# Mutants of a minibinder against DcuR

The target is the DNA-binding transcriptional activator DcuR from Arenibacter, or possibly one domain of it.

Target sequence: MTYRLLQIDDDPVILFLHDKLLSKYTNSKIGQFENGKLVLDYILQNKDPNKHFMLLLDINMPVMNGWEFMDEISNYELKNNIKAIILTSSADNTDLKKSKTYPNVVNYIQKPLTREKIEKIPLLMKYLELTE

Starting binder sequence: SKNEKQNPKVEVKVNSSSEDAIKLKKEVIRRFQSKIEAYNESDDDETLKEMVKRSIRQLKKTLGEDKDEVPFVSRVSVSGELKDNTIEVDLRVN

Nothing here has been tested in an assay: all structures and all effects on binding are a model's predictions.

## 1. Val70 to Asp

With the starting binder as the parent, what does swapping its loop residue Val70 to Asp do?

Result: The mutant is predicted to bind far more weakly. Val70 has no stable contact with the target, yet with Asp the binder cannot be placed reliably. The contacts do not explain this, though a charge may be unwelcome near the target's Leu17.

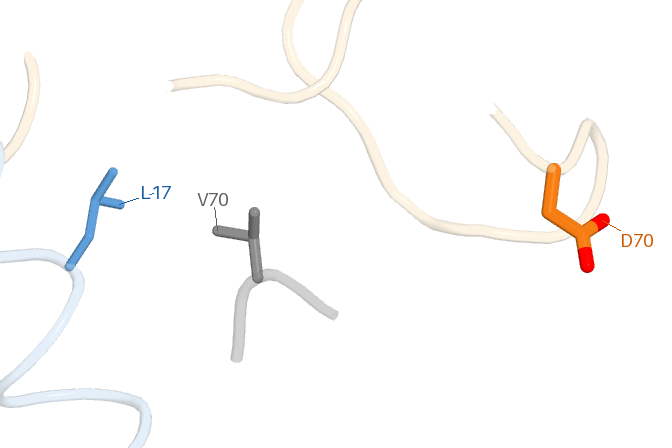
Val70 to Asp beside target Leu17, with the old side chain gray, the new one orange and the target residue blue. Each close-up shows one of several predicted models, with close polar atoms joined by dashes; the text counts only contacts that most of the models share.

## 2. Asp20 to Arg and Glu69 to Pro

How does the binder fare with Asp20 to Arg in helix 1 and Glu69 to Pro in helix 2?

Result: It is a poorer predicted binder. Arg20 loses the salt bridge that Asp20 makes with target Lys20, and the binder sits differently. Position 69 has no lasting contact before or after. Charge repulsion or a helix disturbed by proline could be responsible.

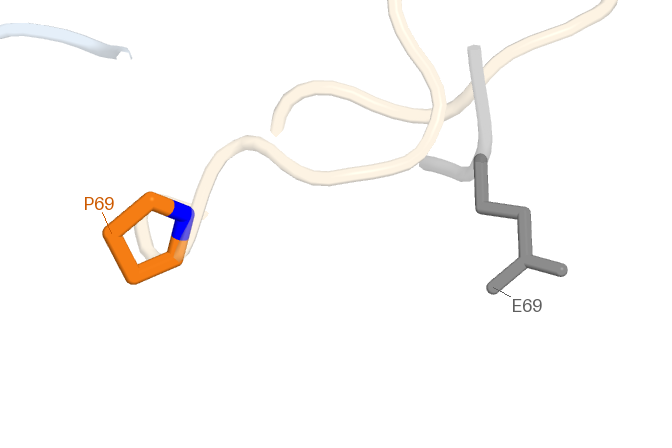
Glu69 to Pro, with no target residue near enough to draw.

## 3. Leu24 to Ile

Does swapping Leu24 to Ile in the binder's helix 1 matter?

Result: The swap is expected to hurt. Both side chains rest against target Phe16, but binder Glu27 loses its contact with that ring, while binder Val73 gains one with target Leu17. Isoleucine branches closer to the backbone, which may disturb the local fit.

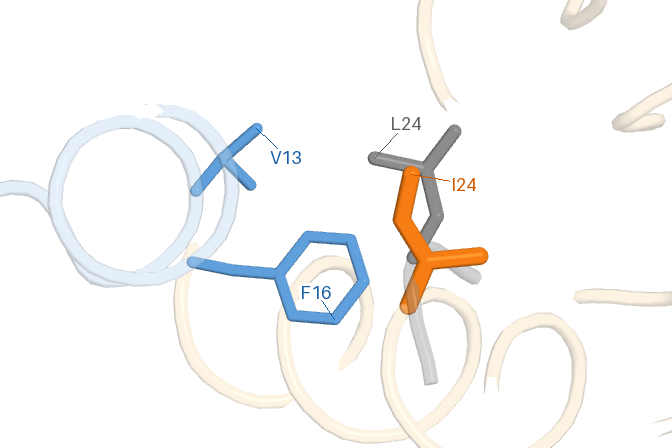
Leu24 to Ile with target Val13 and Phe16.

## 4. Leu24 to Phe and Arg30 to Val

What follows from Leu24 to Phe and Arg30 to Val, both in helix 1?

Result: Predicted binding is much worse. In the parent, Leu24 meets target Phe16, while Arg30 lies against target Pro12 and forms a salt bridge with target Glu34. The mutant has no dependable binding arrangement. Crowding and the missing charge are both plausible causes.

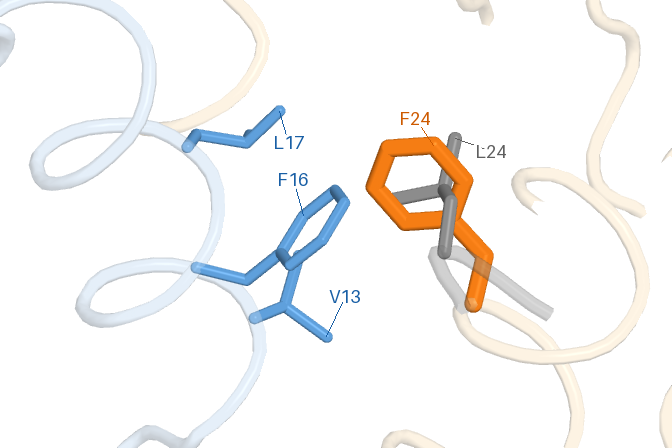
Leu24 to Phe among target Val13, Phe16 and Leu17.

## 5. Arg30 to Met

What happens when the only swap is Arg30 to Met in helix 1?

Result: This mutant is predicted to bind more weakly. Met30 only grazes target Pro12 and cannot form arginine's salt bridge with target Glu34. Methionine is also long and flexible, so the loss suggests that the charged tip matters.

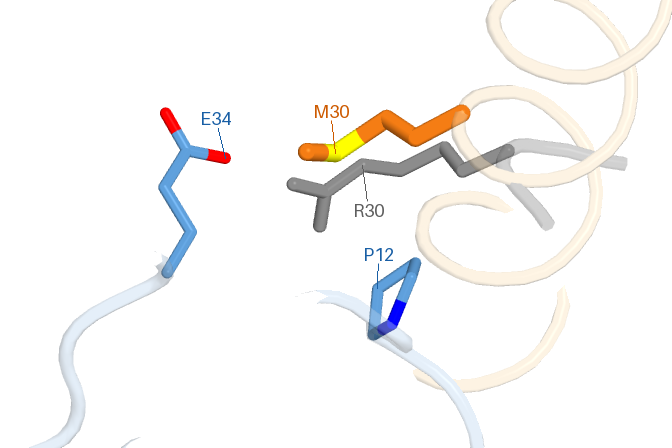
Arg30 to Met with target Pro12 and Glu34.

## 6. Phe72 to Val

How does Phe72 to Val, in the binder's helix 3, compare with the parent?

Result: It is predicted to bind worse. Phe72 touches the target's Phe16, Leu17 and Lys20. Val72 keeps Leu17 and Lys20 and adds Leu21, but no longer reaches Phe16. Contact between the aromatic rings may be worth more than what replaces it.

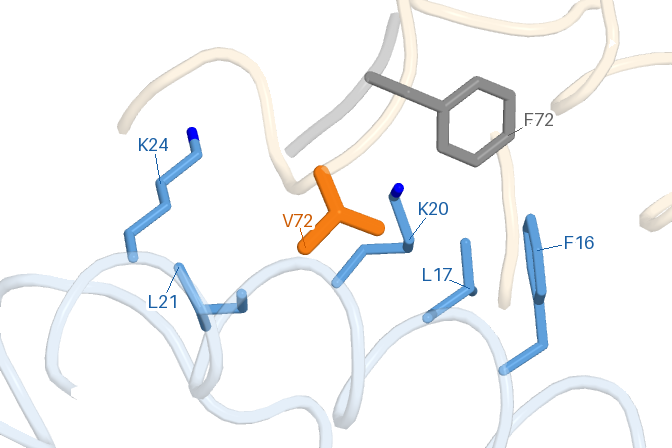
Phe72 to Val with target Phe16, Leu17, Lys20, Leu21 and Lys24.

## 7. Phe72 to Trp

What does Phe72 to Trp do at the same position?

Result: The mutant is predicted to bind more tightly and becomes the parent. Trp72 keeps target Phe16 while giving up Leu17 and Lys20. Elsewhere, binder Asp66 now meets target Leu17, and binder Glu69 gains contact with target Leu21 and a backbone hydrogen bond to target Lys24. The larger ring may preserve aromatic packing while letting helix 2 settle against the target.

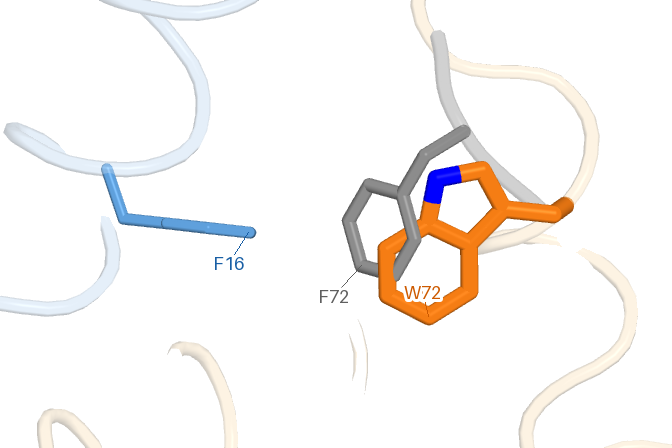
Phe72 to Trp beside target Phe16.

## 8. Asp20 to Leu

With Trp72 in place, what is the effect of Asp20 to Leu in helix 1?

Result: The swap is expected to hurt badly. Asp20 lies against target Lys20 and forms a salt bridge with it, whereas the mutant has no convincing placement. Leucine is similarly branched but uncharged, which points to the charge pair as important.

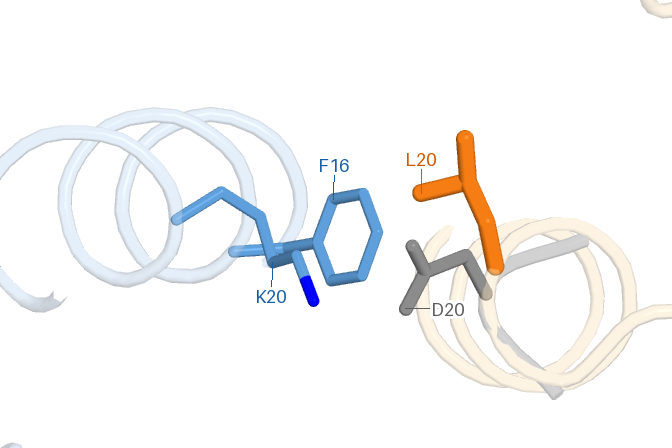
Asp20 to Leu with target Phe16 and Lys20.

## 9. Val28 to Tyr

How does the binder respond to Val28 to Tyr in helix 1?

Result: It becomes a far poorer predicted binder. Val28 only brushes target Val13. Tyr28 finds no consistent partner, and the binder adopts another orientation. There is probably too little room here for a large ring.

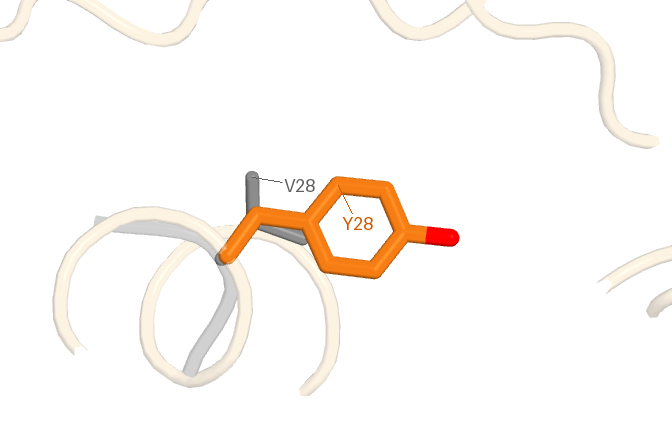
Val28 to Tyr, with no target residue within drawing range.

## 10. Val28 to Tyr and Thr62 to Phe

What if Val28 to Tyr comes together with Thr62 to Phe in helix 2?

Result: The pair is predicted to weaken binding greatly. The parent's Val28 lightly touches target Val13 and its Thr62 sits against target Ile14, but the mutant cannot be positioned with confidence. Since Tyr28 is very damaging alone, the effect of Phe62 remains unknown.

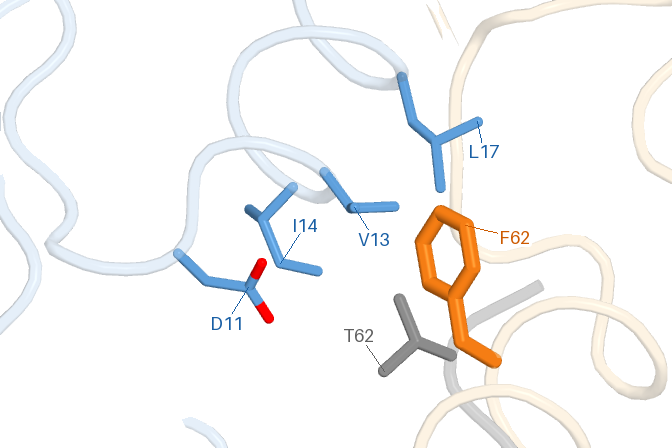
Thr62 to Phe with target Asp11, Val13, Ile14 and Leu17.

## 11. Arg31 to His

What comes of Arg31 to His in helix 1?

Result: Predicted binding is about the same, and the parent stays. His31 keeps contact with the target's Pro12 and Val13 and replaces the salt bridge to its Asp11 with a hydrogen bond, apparently an adequate substitute. Binder Trp72 gains target Lys20, while the binder's Arg30, Asp66 and Glu69 lose, respectively, the salt bridge to target Glu34 and the contacts with target Leu17 and Leu21.

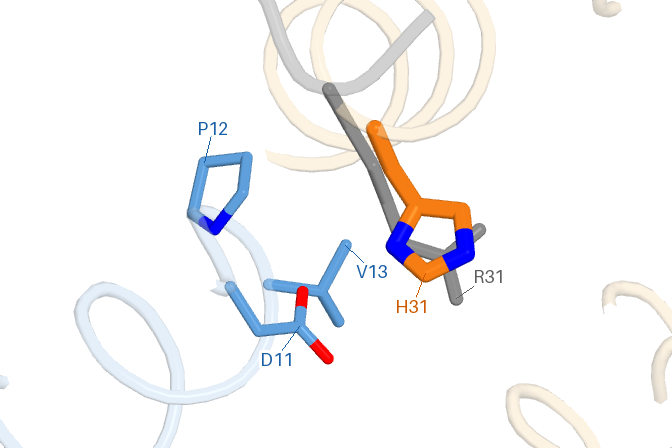
Arg31 to His with target Asp11, Pro12 and Val13.

## 12. Leu63 to Met

Does Leu63 to Met in helix 2 make a difference?

Result: The mutant is predicted to bind far worse. Leu63 rests on target Leu17, but Met63 holds no contact. The binder shifts, and its Thr62, Asp66 and Glu69 come away from target Ile14, Leu17 and Leu21, respectively. Leucine's branched shape may seat this helix in a way that flexible methionine cannot.

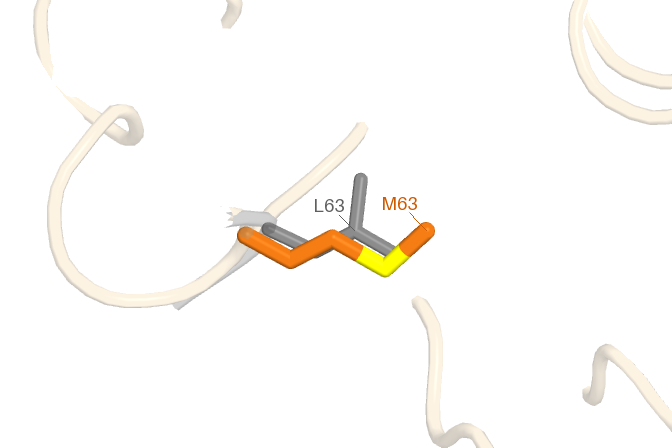
Leu63 to Met, with no target residue close enough to show.

## 13. Asp20 to Tyr and Leu24 to Tyr

How does a mutant with Asp20 to Tyr and Leu24 to Tyr in helix 1 fare?

Result: Much weaker binding is predicted. The swaps replace the binder's salt bridge partner for target Lys20 and a packing partner for target Phe16, and no reliable complex emerges. The loss agrees with earlier mutants at both positions, but cannot be assigned to either swap.

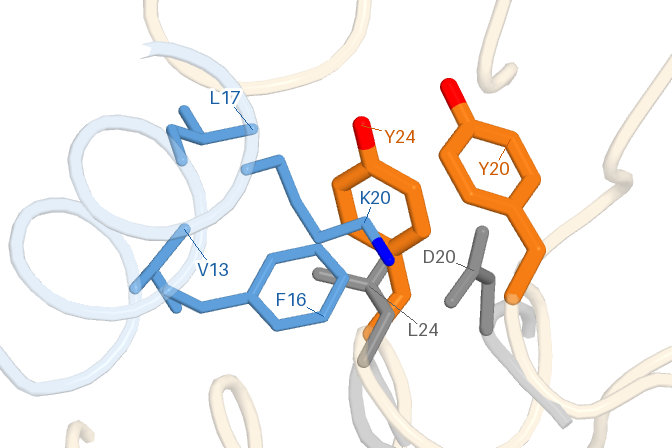
Asp20 to Tyr and Leu24 to Tyr with target Val13, Phe16, Leu17 and Lys20.

## 14. Val28 to Gly

What does Val28 to Gly do in helix 1?

Result: It is expected to hurt greatly. Valine's contact with target Val13 is slight, yet without it the binder's placement is uncertain. As both glycine and tyrosine fare badly, valine may supply the size needed to support the binder's own fold.

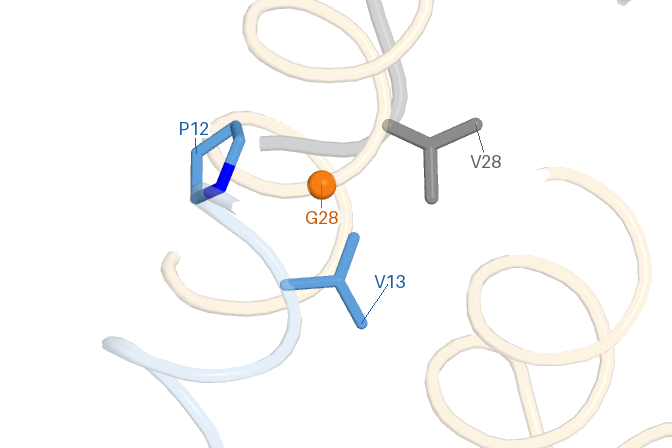
Val28 to Gly near target Pro12 and Val13.

## 15. Lys23 to Gly and Glu27 to Ala

What follows from Lys23 to Gly and Glu27 to Ala, both in helix 1?

Result: This is a better predicted binder, and both swaps pass into the parent. Gly23 only skims target Phe16, where Lys23 packs, while Ala27 retains glutamate's contacts with target Pro12, Val13 and Phe16. Binder Glu69 loses target Leu21 and Lys24, and binder Val73 loses target Leu17, so the contacts alone do not explain the gain. Removing long charged side chains from a nonpolar patch may help, though neither swap is tested alone.

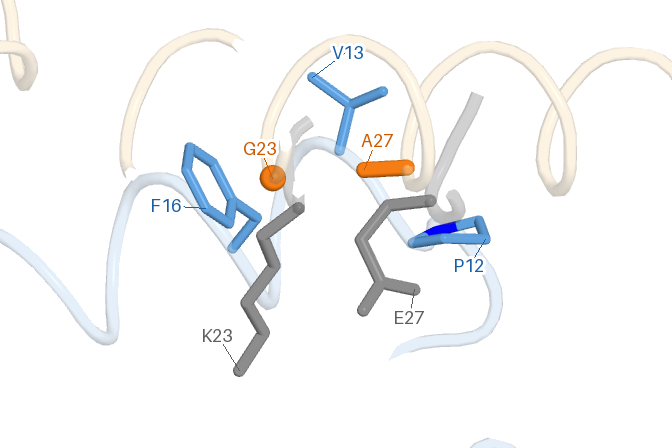
Lys23 to Gly and Glu27 to Ala with target Pro12, Val13 and Phe16.

## 16. Asp66 to Tyr

How does the binder respond to Asp66 to Tyr in helix 2?

Result: The swap is expected to help, and the mutant becomes the parent. Asp66 has no persistent contact in the preceding design. Tyr66 nestles among the target's Ile14, Leu17, His18, Pro112 and Leu113, hydrogen bonding to His18 and the backbone of Leu113. Binder Asp68 gains a backbone hydrogen bond to target Arg115, and binder Glu69 recovers target Leu21 and Lys24. Tyrosine seems to suit this site because its ring covers nonpolar surface while its hydroxyl finds polar partners.

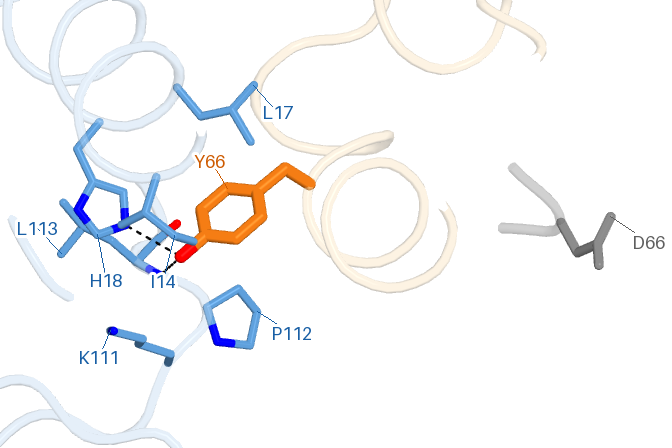
Asp66 to Tyr with target Ile14, Leu17, His18, Lys111, Pro112 and Leu113.

## 17. Arg31 to Phe

What is the effect of Arg31 to Phe in helix 1?

Result: Predicted binding is essentially unchanged, so Arg31 is retained. Phe31 lies against target Asp11, Pro12 and Val13 without the salt bridge, and binder Gln58 gains a hydrogen bond to Asp11. As with histidine, the charge appears dispensable when packing persists and Asp11 has a polar partner.

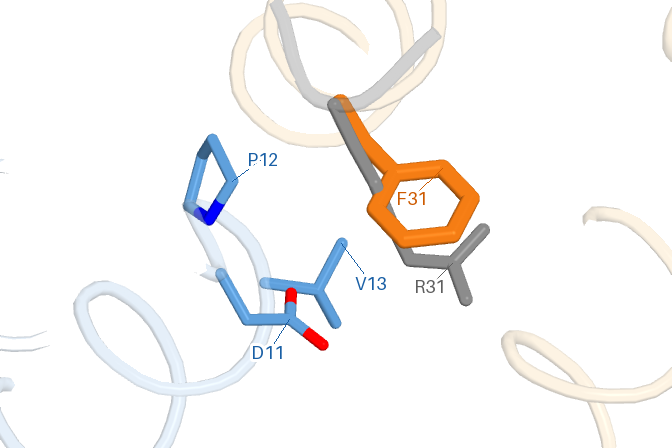
Arg31 to Phe with target Asp11, Pro12 and Val13.

## 18. Val70 to Met

How does the loop swap Val70 to Met compare with the parent?

Result: The two are predicted to bind about equally, and Val70 stays. In this parent it touches target Leu17 and Lys20, whereas Met70 keeps only Leu17. Binder Leu63 loses target Leu17, and binder Glu69 loses target Leu21 and Lys24. The position seems to tolerate another nonpolar side chain, unlike the aspartate tried in the starting binder.

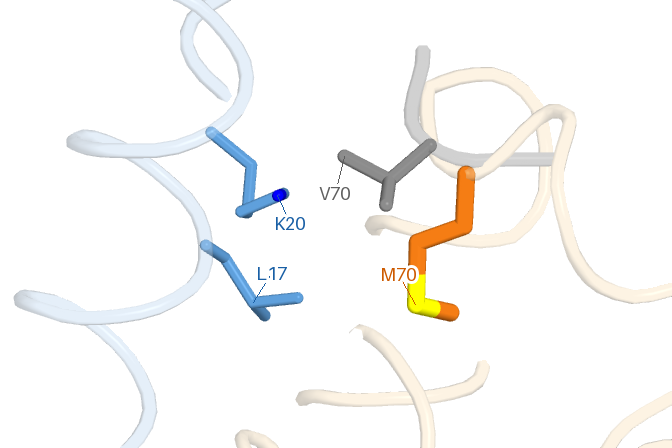
Val70 to Met beside target Leu17 and Lys20.

## 19. Ala27 to Leu

What does Ala27 to Leu do in helix 1?

Result: The mutant is predicted to bind more weakly. Ala27 touches target Val13 and Phe16, while Leu27 touches Pro12 and Phe16. The binder's Glu65 and Val73 gain target Pro112 and Leu17, respectively. However, its Asp20 loses the salt bridge to target Lys20, and its Leu24 and Leu63 lose target Phe16 and Leu17. The added bulk probably pushes these partners apart.

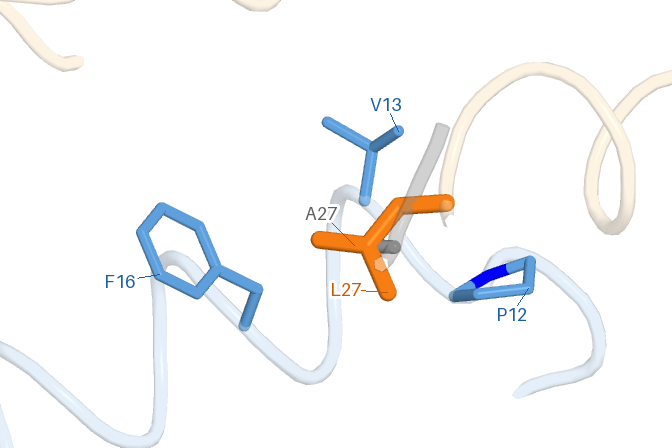
Ala27 to Leu with target Pro12, Val13 and Phe16.

## What this target wants from a binder

The best design is mutant 16, which carries Lys23 to Gly, Glu27 to Ala, Asp66 to Tyr and Phe72 to Trp. It is predicted to bind far better than the start, and its interface is modelled with confidence.

Final binder sequence: SKNEKQNPKVEVKVNSSSEDAIGLKKAVIRRFQSKIEAYNESDDDETLKEMVKRSIRQLKKTLGEYKDEVPWVSRVSVSGELKDNTIEVDLRVN

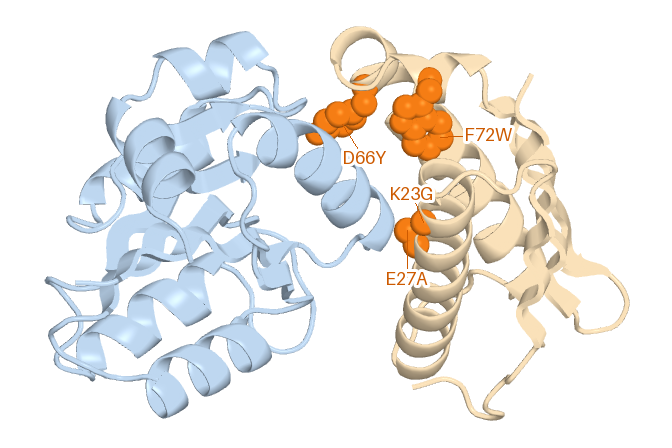
The whole final complex, with the target pale blue, the binder pale orange and the side chains that differ from the start as orange spheres.

The predictions favor covering the nonpolar face of the target helix that bears Pro12, Val13, Ile14, Phe16 and Leu17. The binder does this with Leu24, Ala27, Leu59, Thr62, Leu63, a nonpolar residue at 70 and an aromatic one at 72, where tryptophan is the best tried. Its Tyr66 extends the interface to target His18 and the loop containing Pro112 and Leu113. Small residues at binder positions 23 and 27 are favored as a pair.

Around this patch, the predictions favor complementary charges: binder Asp20 opposite target Lys20, and binder Arg30 opposite target Glu34. Binder Glu69 also pairs with target Arg115 in the final model, though no mutant isolates that link. Position 31 is more permissive, accepting Arg, His or Phe.

The swaps to avoid, on these predictions, are those that remove the charge at binder position 20 or 30, put aspartate at 70, enlarge Ala27, shrink the ring at 72 to valine, or make Val28 much larger or smaller. Even isoleucine at 24 and methionine at 63 are expected to hurt, so shape appears to matter as well as nonpolar character.